The starting design was a 64-residue minibinder modeled against the hydrogenase maturation factor HypA from Spirochaetota. Its second strand paired edge to edge with a strand of the target, while its fourth strand and a loop rested against a neighboring target helix. Every structure and binding effect described here was computed, and none was measured.

Target sequence: MHEFSIITELFKIMEETAHAHNLVKVESVIIHAGALRQIHKAALLAAWQEITQSTIAENSTLELTVLPARIRCLNCRKESGVEDICFVCGFCSSGEVEVIQGNELILHTIRGENSHGD

Starting binder sequence: QKLKLFDALLVRVRRKGKRYEINILKRKKIYLLVSSSGSSVIPIPIGKKNENESYYLIIFFKNQ

Predicted starting complex, target first:
């Protein structure tokens, strides 16, 4: 499933990064995802719960921040938002646009604990 | 000698007591010239803002 593939990629990066900094427990992770990726939050969270079983991130919180879709018009050069996957300029209604935001998939933040703060 | 594809992450590590917050600020794919292949994850310290805020470059080898 789309969300499981996403979570598998993010978990790998999270785990490698956490181990590189000697975390023994991951408490929370923040993901930024572009609106154009059409991620279903509940499915993403369920996949996270499954993949983190018996790992340092077991019982961790996954937070999802959805980044809005934005386009730049090639006709009038203004930037505008995209609603309902309708790729037209909000100012001149041209369909000659480029997507400048909305396809991101970013592991933004890992919060956890080192082996002890001795 | 072969060009190999790597993931490079710029990370910021903030510490508050025993808690750590790792922010991934940039992710880039880079090509490096290597004589052999291997998996390695090494955080390379690149700076400190203060005692509780450090910056690292992390280079990952991608496995198939």
């Amino acid at each position: 499933m789309h969300e499981f593939s996403i979570i598998t990629e993010l978990f790998k990066i999270m785990e490698e990064t956490a181990h590189a900094h000697n975390l023994v427990k991951v408490e929370s992770v923040i993901i930024h995802a572009g609106a154009l990726r059409q991620i279903h939050k509940a499915a993403l969270l369920a996949a996270w719960q499954e993949i983190t079983q018996s790992t340092i991130a077991e019982n961790s919180t996954l937070e999802l921040t959805v980044l809005p879709a934005r386009i730049r018009c090639l006709n009038c050069r203004k930037e505008s938002g995209v609603e309902d996957i309708c790729f037209v300029c909000g100012f001149c209604s041209s369909g000659e646009v480029e997507v400048i935001q909305g396809n991101e998939l970013i592991l933004h933040t890992i919060r956890g604990e080192n082996s002890h703060g001795d | 000698q072969k060009l190999k594809l790597f993931d490079a992450l710029l990370v910021r590590v903030r510490r508050k007591g025993k808690r750590y917050e790792i922010n991934i600020l940039k992710r880039k794919k880079i090509y490096l010239l290597v004589s052999s292949s291997g998996s390695s994850v090494i955080p390379i310290p690149i700076g400190k803002k203060n005692e509780n805020e450090s910056y690292y470059l992390i280079i990952f080898f991608k496995n198939q």

Binder residues Tyr20, Ile22 and Ile24 made backbone hydrogen bonds to target Gly112, Ile110 and His108, respectively. Along the same binder strand, Arg19, Glu21 and Arg27 formed salt bridges with target Glu27, Arg111 and Glu9. On the helix, target His21 was surrounded by binder Val13, Ile22, Tyr56 and Ile58, while target Ala20 and Glu16 met binder Pro43 and Phe60. Each candidate was compared with the parent sequence, meaning the best design at that point.

On the matter of N23E with L57F, predicted binding was essentially unaffected. Binder Asn23 had donated or accepted a hydrogen bond at target Thr109, whereas the glutamate lay against target His108. Binder position 57 had no lasting contact with either side chain, and binder Val13 lost touch with target His21. Neither mutation was kept.

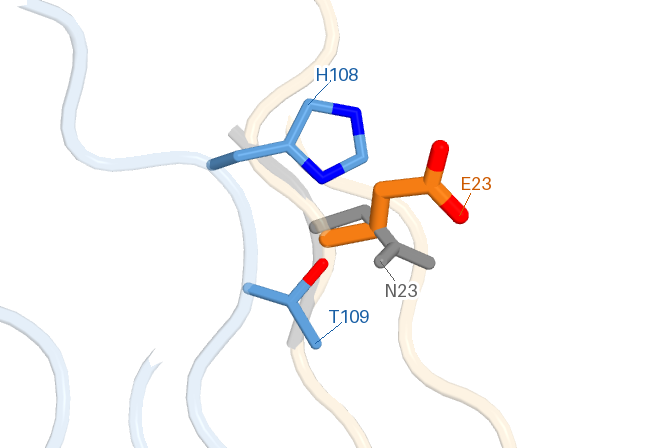
N23E beside target His108 and Thr109, with the old side chain in gray, the new one in orange and target residues in blue. The close-ups each come from a single predicted structure, whose polar contacts are dashed; a bond that most other predictions lack is treated as absent in the text.

Engineered into the parent sequence, I22A and I24V loosened predicted binding. Binder Ile22 had nestled against target His21 and Leu23, and Ile24 against target Leu107, but the candidate could not be placed reliably. Both mutations removed hydrophobic bulk from the pairing strand, which may have left the interface underfilled. Their separate effects were not resolved.

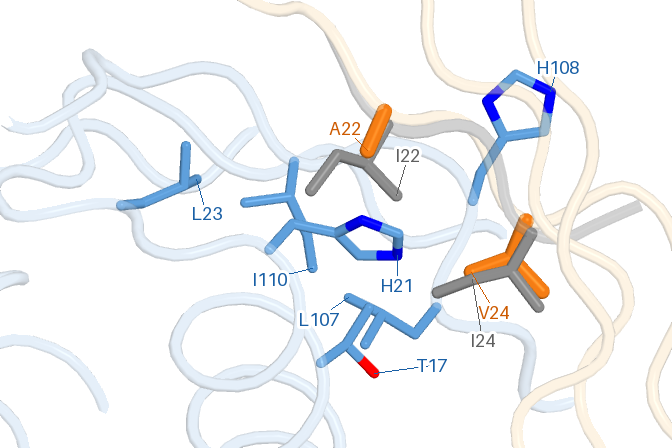
I22A and I24V overlaid on the parent's pose, with target Thr17, His21, Leu23, Leu107 and Ile110.

The modeled complex suggested that I24L left binding about where it was. The leucine kept the backbone hydrogen bond to target His108 and the contact with Leu107, and it also reached Ile110. That added contact brought no clear advantage, so the parent sequence retained isoleucine.

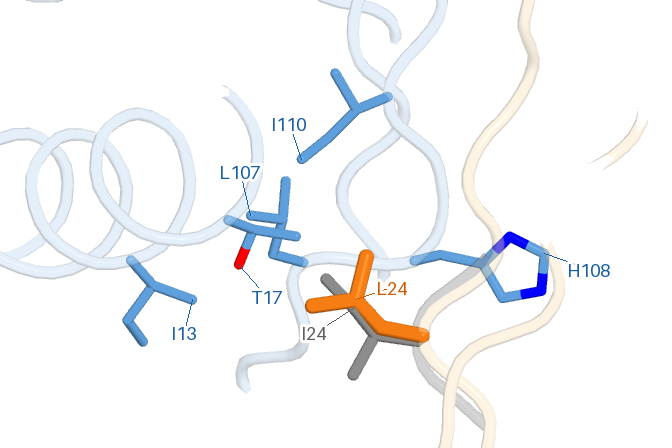
I24L among target Ile13, Thr17, Leu107, His108 and Ile110.

For I24L together with Y56L, predicted binding suffered. No dependable arrangement of the complex emerged. Since I24L alone had been tolerated in this same parent, suspicion fell on Y56L or on the combination. Binder Tyr56 had leaned on target His21, and leucine may have been a poor substitute for an aromatic ring beside that imidazole.

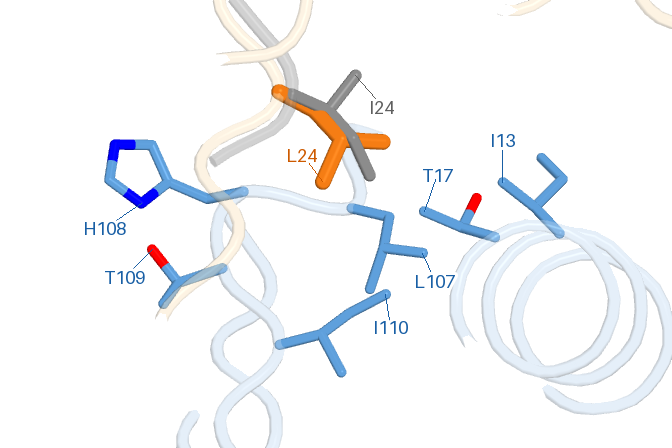
I24L, from the pair with Y56L, near target Ile13, Thr17 and Leu107 through Ile110.

Introduced together, E21Q and I22Y were predicted to weaken binding. Binder Glu21 had lain across target Thr109 and Arg111, pairing with the arginine's charge, while Ile22 fitted against target His21 and Leu23. The candidate's placement was uncertain. Losing the charge or crowding in a large ring could each have been responsible.

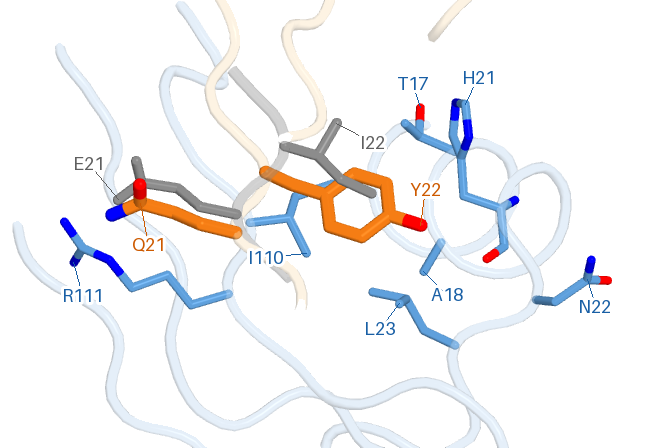
I22Y and E21Q overlaid on the parent's pose, with target Thr17, His21, Leu23, Ile110 and Arg111.

Modeling suggested that K62R tightened binding relative to the parent sequence. Binder Lys62, in a loop, had made no persistent contact, and the arginine sat near target Lys12, a like charge that did not explain the gain. Elsewhere, binder Pro43, Ile58 and Phe60 picked up contacts with target His21, Ala20 and Ile13, respectively, so the benefit may have come indirectly from closer seating on the helix. This candidate became the parent sequence.

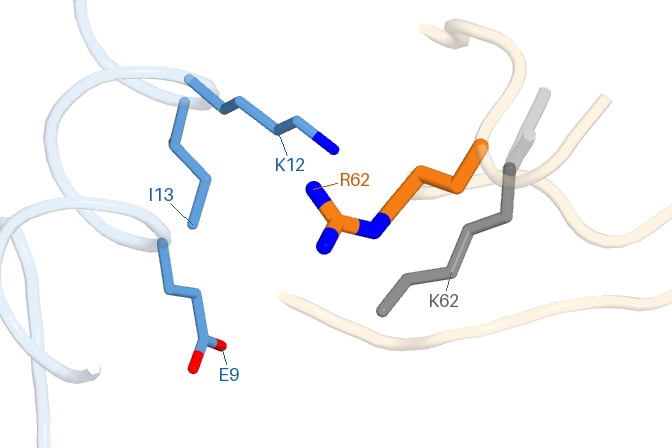
K62R with target Glu9, Lys12 and Ile13.

As for V41I, computed binding hardly changed. Binder Val41 rested on target Ala20 from a loop, and the longer isoleucine reached Glu16 as well. Hydrogen bonds also appeared between binder Tyr20 and target Asn114, and between the backbone of binder Phe61 and target Lys12. The site apparently had room for another carbon without needing it, and valine stayed.

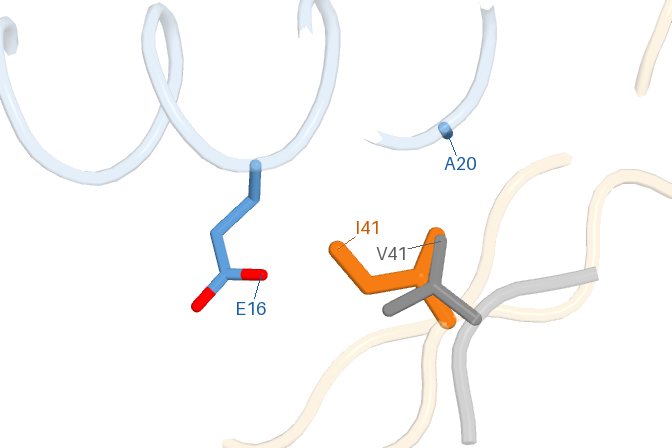
V41I beside target Glu16 and Ala20.

Built into the parent sequence, L3K and L32F preserved predicted binding. These positions, on the binder's first and second strands, had no sustained contact with the target before or after, which was consistent with the neutral result. Neither mutation was carried forward.

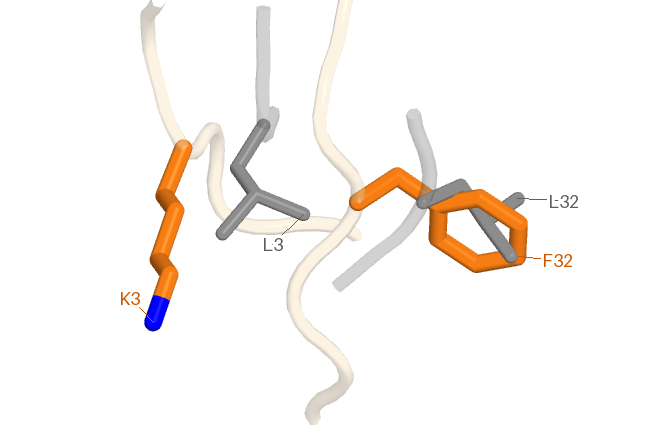
L3K and L32F, with no target residue near enough to be drawn.

The modeled complex suggested that V11R greatly loosened binding. Binder Val11, on the first strand, had only grazed target His21, yet with arginine there the binder had no well-defined position on the target. So light a contact could hardly account for the loss. More plausibly, a long, charged side chain disturbed the packing around the helix or the binder's own fold.

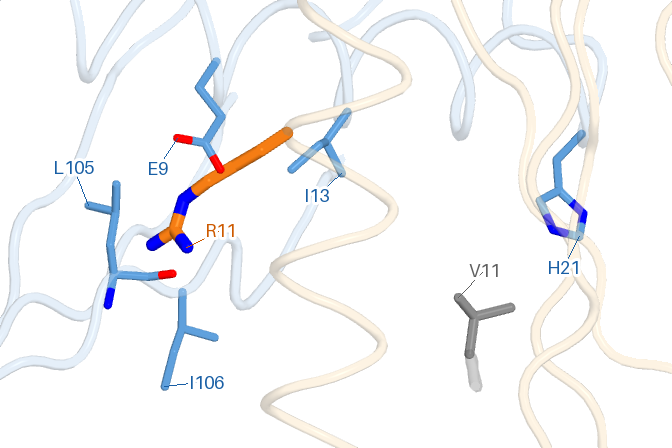
V11R overlaid on the parent's pose, with target Glu9, Ile13, His21, Leu105 and Ile106.

In the case of E21D, predicted binding suffered. The aspartate kept the salt bridge and packing with target Arg111 but gave up the glutamate's contact with target Thr109. Charge alone therefore seemed insufficient, and the extra methylene of glutamate probably let it serve both neighbors on the target strand.

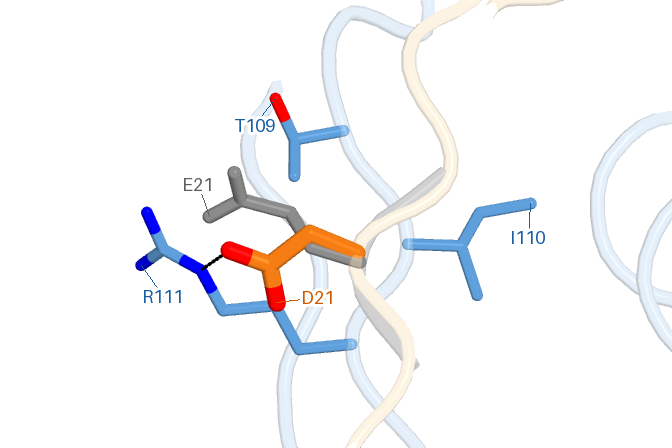
E21D opposite target Thr109, Ile110 and Arg111.

Engineered into the parent sequence that now carried Arg62, I24L sharply loosened predicted binding. The isoleucine had packed against target Leu107 and paired its backbone with His108, whereas the leucine candidate gave no trustworthy complex. The same mutation had been neutral alongside binder Lys62, and the contacts did not explain the difference. Tolerance in one background was no guarantee in another.

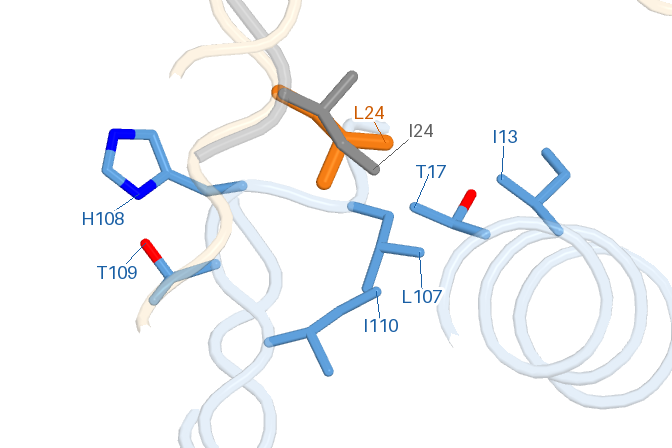
I24L with target Ile13, Thr17 and the strand from Leu107 to Ile110.

The model indicated that N23T tightened binding. Binder Asn23 had been hydrogen bonded to target Thr109, while the threonine merely brushed His108 and Thr109, and binder Pro43 lost its contact with target His21. The contacts thus offered no explanation. One possibility was that threonine, being β-branched and well suited to strands, steadied the backbone between two pairing residues. N23T joined K62R in the parent sequence.

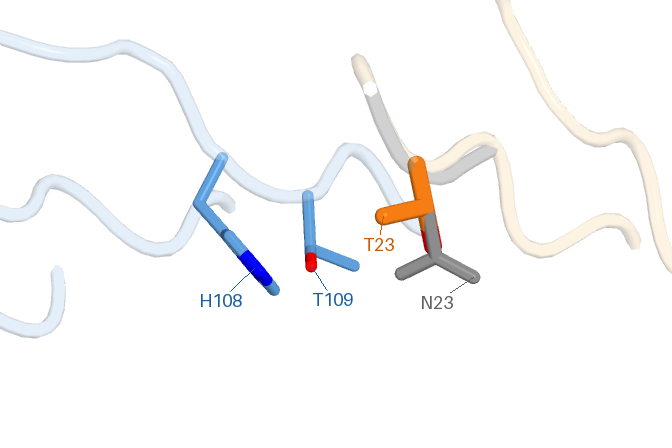
N23T opposite target His108 and Thr109.

With I22Q and Y56L, predicted binding suffered badly. In this parent, binder Ile22 lay against target Thr17 and His21, and binder Tyr56 also met His21. The candidate found no convincing fit. A polar amide in a largely hydrophobic spot and the loss of an aromatic ring were both plausible causes, but neither mutation was tested alone.

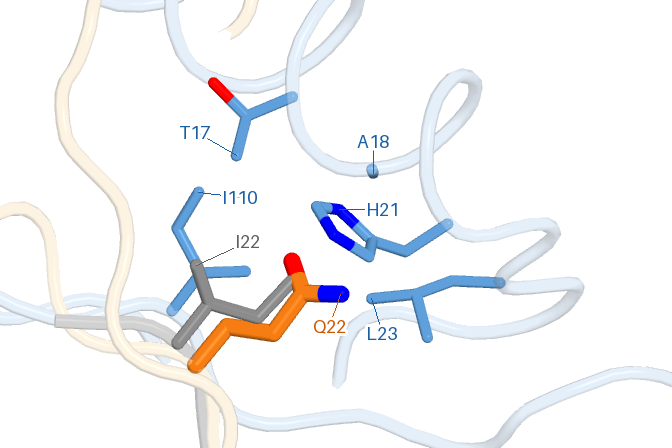
I22Q overlaid on the parent's pose, with target Thr17, Ala18, His21, Leu23 and Ile110.

Placed in the parent's fourth strand, I58T and F60I roughly preserved predicted binding. Binder position 58 exchanged packing against target Thr17 and Ala20 for a hydrogen bond to His21, and position 60 shifted from target Ile13 and Glu16 to Glu16 and Thr17. Binder Val11 and Tyr20 gained interactions with target His21 and Asn114, while binder Ile22 and Arg27 lost theirs with target Thr17 and Ile13. The changes appeared to offset one another, and the parent sequence stood.

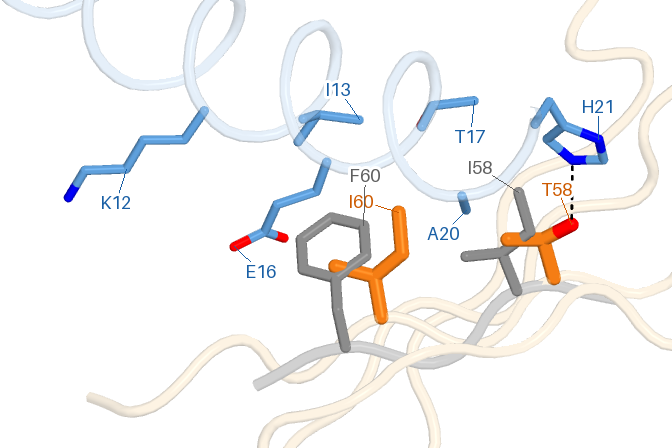
F60I and I58T along target Lys12, Ile13, Glu16, Thr17, Ala20 and His21.

The modeled complex suggested that R19E loosened binding. By this stage binder Arg19 made only glancing contact with target Glu27, Gly112 and Glu113, but the mutation put a negative charge close to Glu27. Repulsion was the likely cost, and a restored contact between binder Pro43 and target His21 did not make up for it.

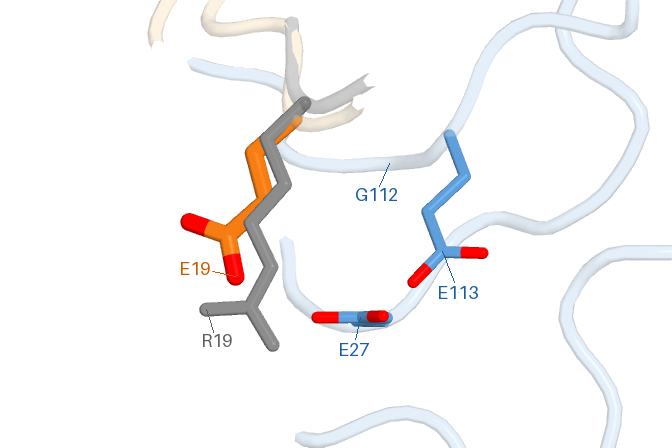
R19E near target Glu27, Gly112 and Glu113.

On the matter of L9Q, computed binding fell steeply. Binder Leu9, on the first strand, had lightly touched target Ile13 and Thr17. The glutamine formed a hydrogen bond to Thr17, but binder Ile58 lost its packing there, and binder Arg27 left target Glu9 and Ile13 for Ile106. A new salt bridge from binder Arg62 to target Glu16 did not compensate. The leucine probably supported a hydrophobic layer against the helix that the amide disrupted.

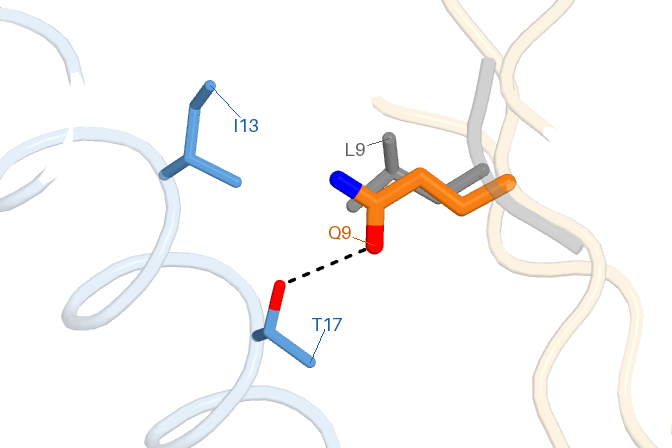
L9Q beside target Ile13 and Thr17.

Introduced into the parent sequence, the reversion R62K greatly weakened predicted binding. Binder Arg62 had just reached target Glu9 and Lys12, while lysine held no stable contact. Binder Arg27 and Phe60 both lost target Ile13, and binder Ile58 lost target Thr17, although binder Lys18 gained a salt bridge to target Glu113. This supported the inference that arginine seated the binder on the helix better than lysine did.

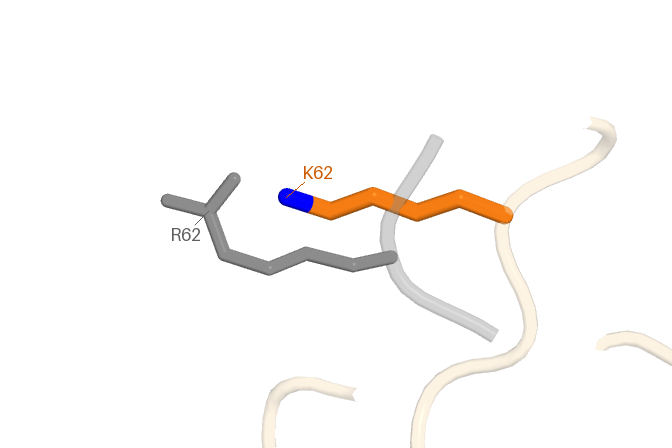
R62K with the earlier binder overlaid on the new pose and no target residue near enough to be drawn.

Modeling suggested that F60D loosened binding. Binder Phe60 had covered target Ile13 and Glu16, whereas the aspartate touched only Glu16, bringing two acids together. Binder Arg27 also lost its hold on target Glu9 and Ile13, while binder Lys18 gained contacts with target Glu113 and Gly117. Reduced hydrophobic cover and charge repulsion probably both contributed.

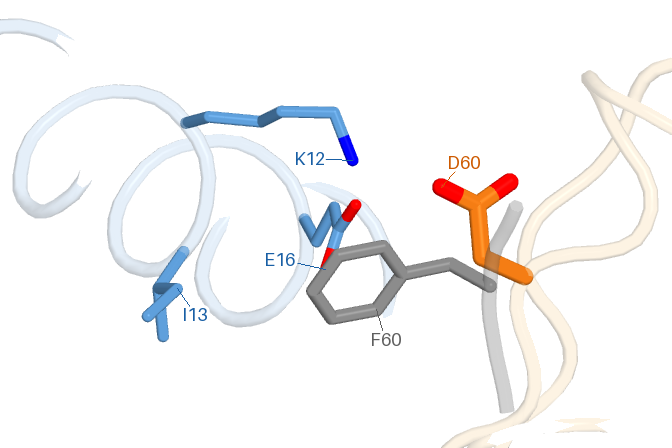
F60D with target Lys12, Ile13 and Glu16.

For Y20R with R62N, predicted binding improved. Binder Arg20 retained the tyrosine's packing against target Leu23 and Asn114 and its backbone pairing with Gly112. It added a hydrogen bond to the backbone of target His116 and a salt bridge with Asp118, as suited a side chain with an aliphatic stem and a charged tip. Binder Asn62 only skimmed target Lys12, now without a like charge, and binder Pro43 regained target His21. Either mutation could have helped, and both were kept.

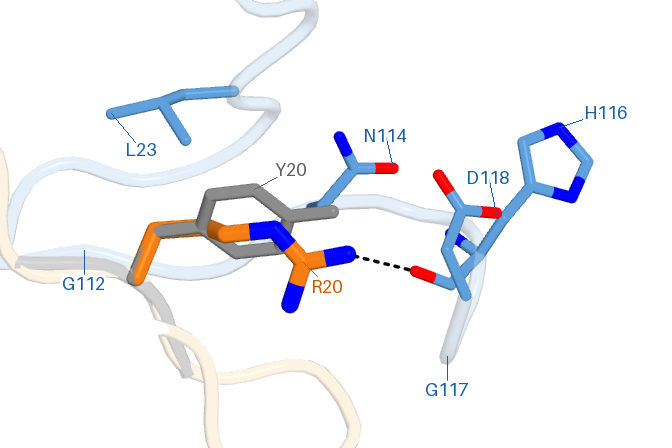
Y20R with target Leu23, Gly112, Asn114, His116, Gly117 and Asp118.

That candidate was the best overall. It differed from the start by Y20R, N23T and K62N, was predicted to bind far better, and had a confidently modeled interface.

Final binder sequence: QKLKLFDALLVRVRRKGKRREITILKRKKIYLLVSSSGSSVIPIPIGKKNENESYYLIIFFNNQ

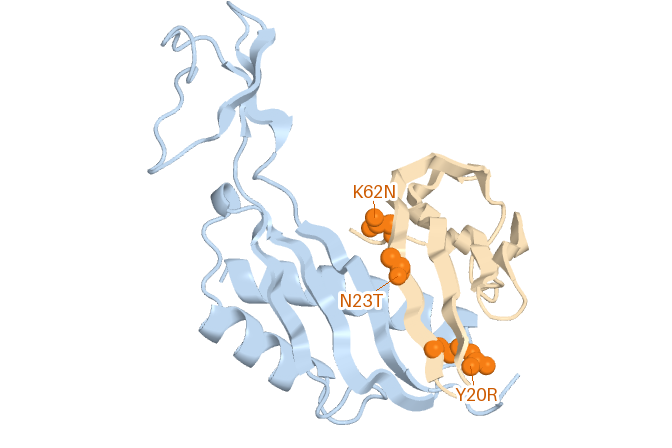
The whole final complex, with the target in pale blue, the binder in pale orange and the side chains changed by Y20R, N23T and K62N as orange spheres.

Taken together, the predictions favored a binder strand whose positions 20, 22 and 24 paired with the backbone of target Gly112, Ile110 and His108. Isoleucine was the safest choice at binder positions 22 and 24, although 22 was only changed alongside other mutations. Glutamate at 21 had the charge and length to span target Thr109 and Arg111, and threonine was preferred to asparagine at 23. Arginine at 20 reached target Asp118, but its benefit was never separated from that of asparagine at 62.

Against the target helix from Ile13 to His21, the predictions favored a mostly hydrophobic face built from binder Val13, Val41, Pro43, Tyr56, Ile58 and Phe60, backed by Leu9 and Val11, with Arg27 meeting target Glu9. There was some latitude at binder position 41, and at 58 and 60 together. The models disfavored glutamine at 9 and arginine at 11, however slight the original contacts looked, as well as lysine in place of arginine at 62 and acids at 19 or 60, where they faced target Glu27 and Glu16.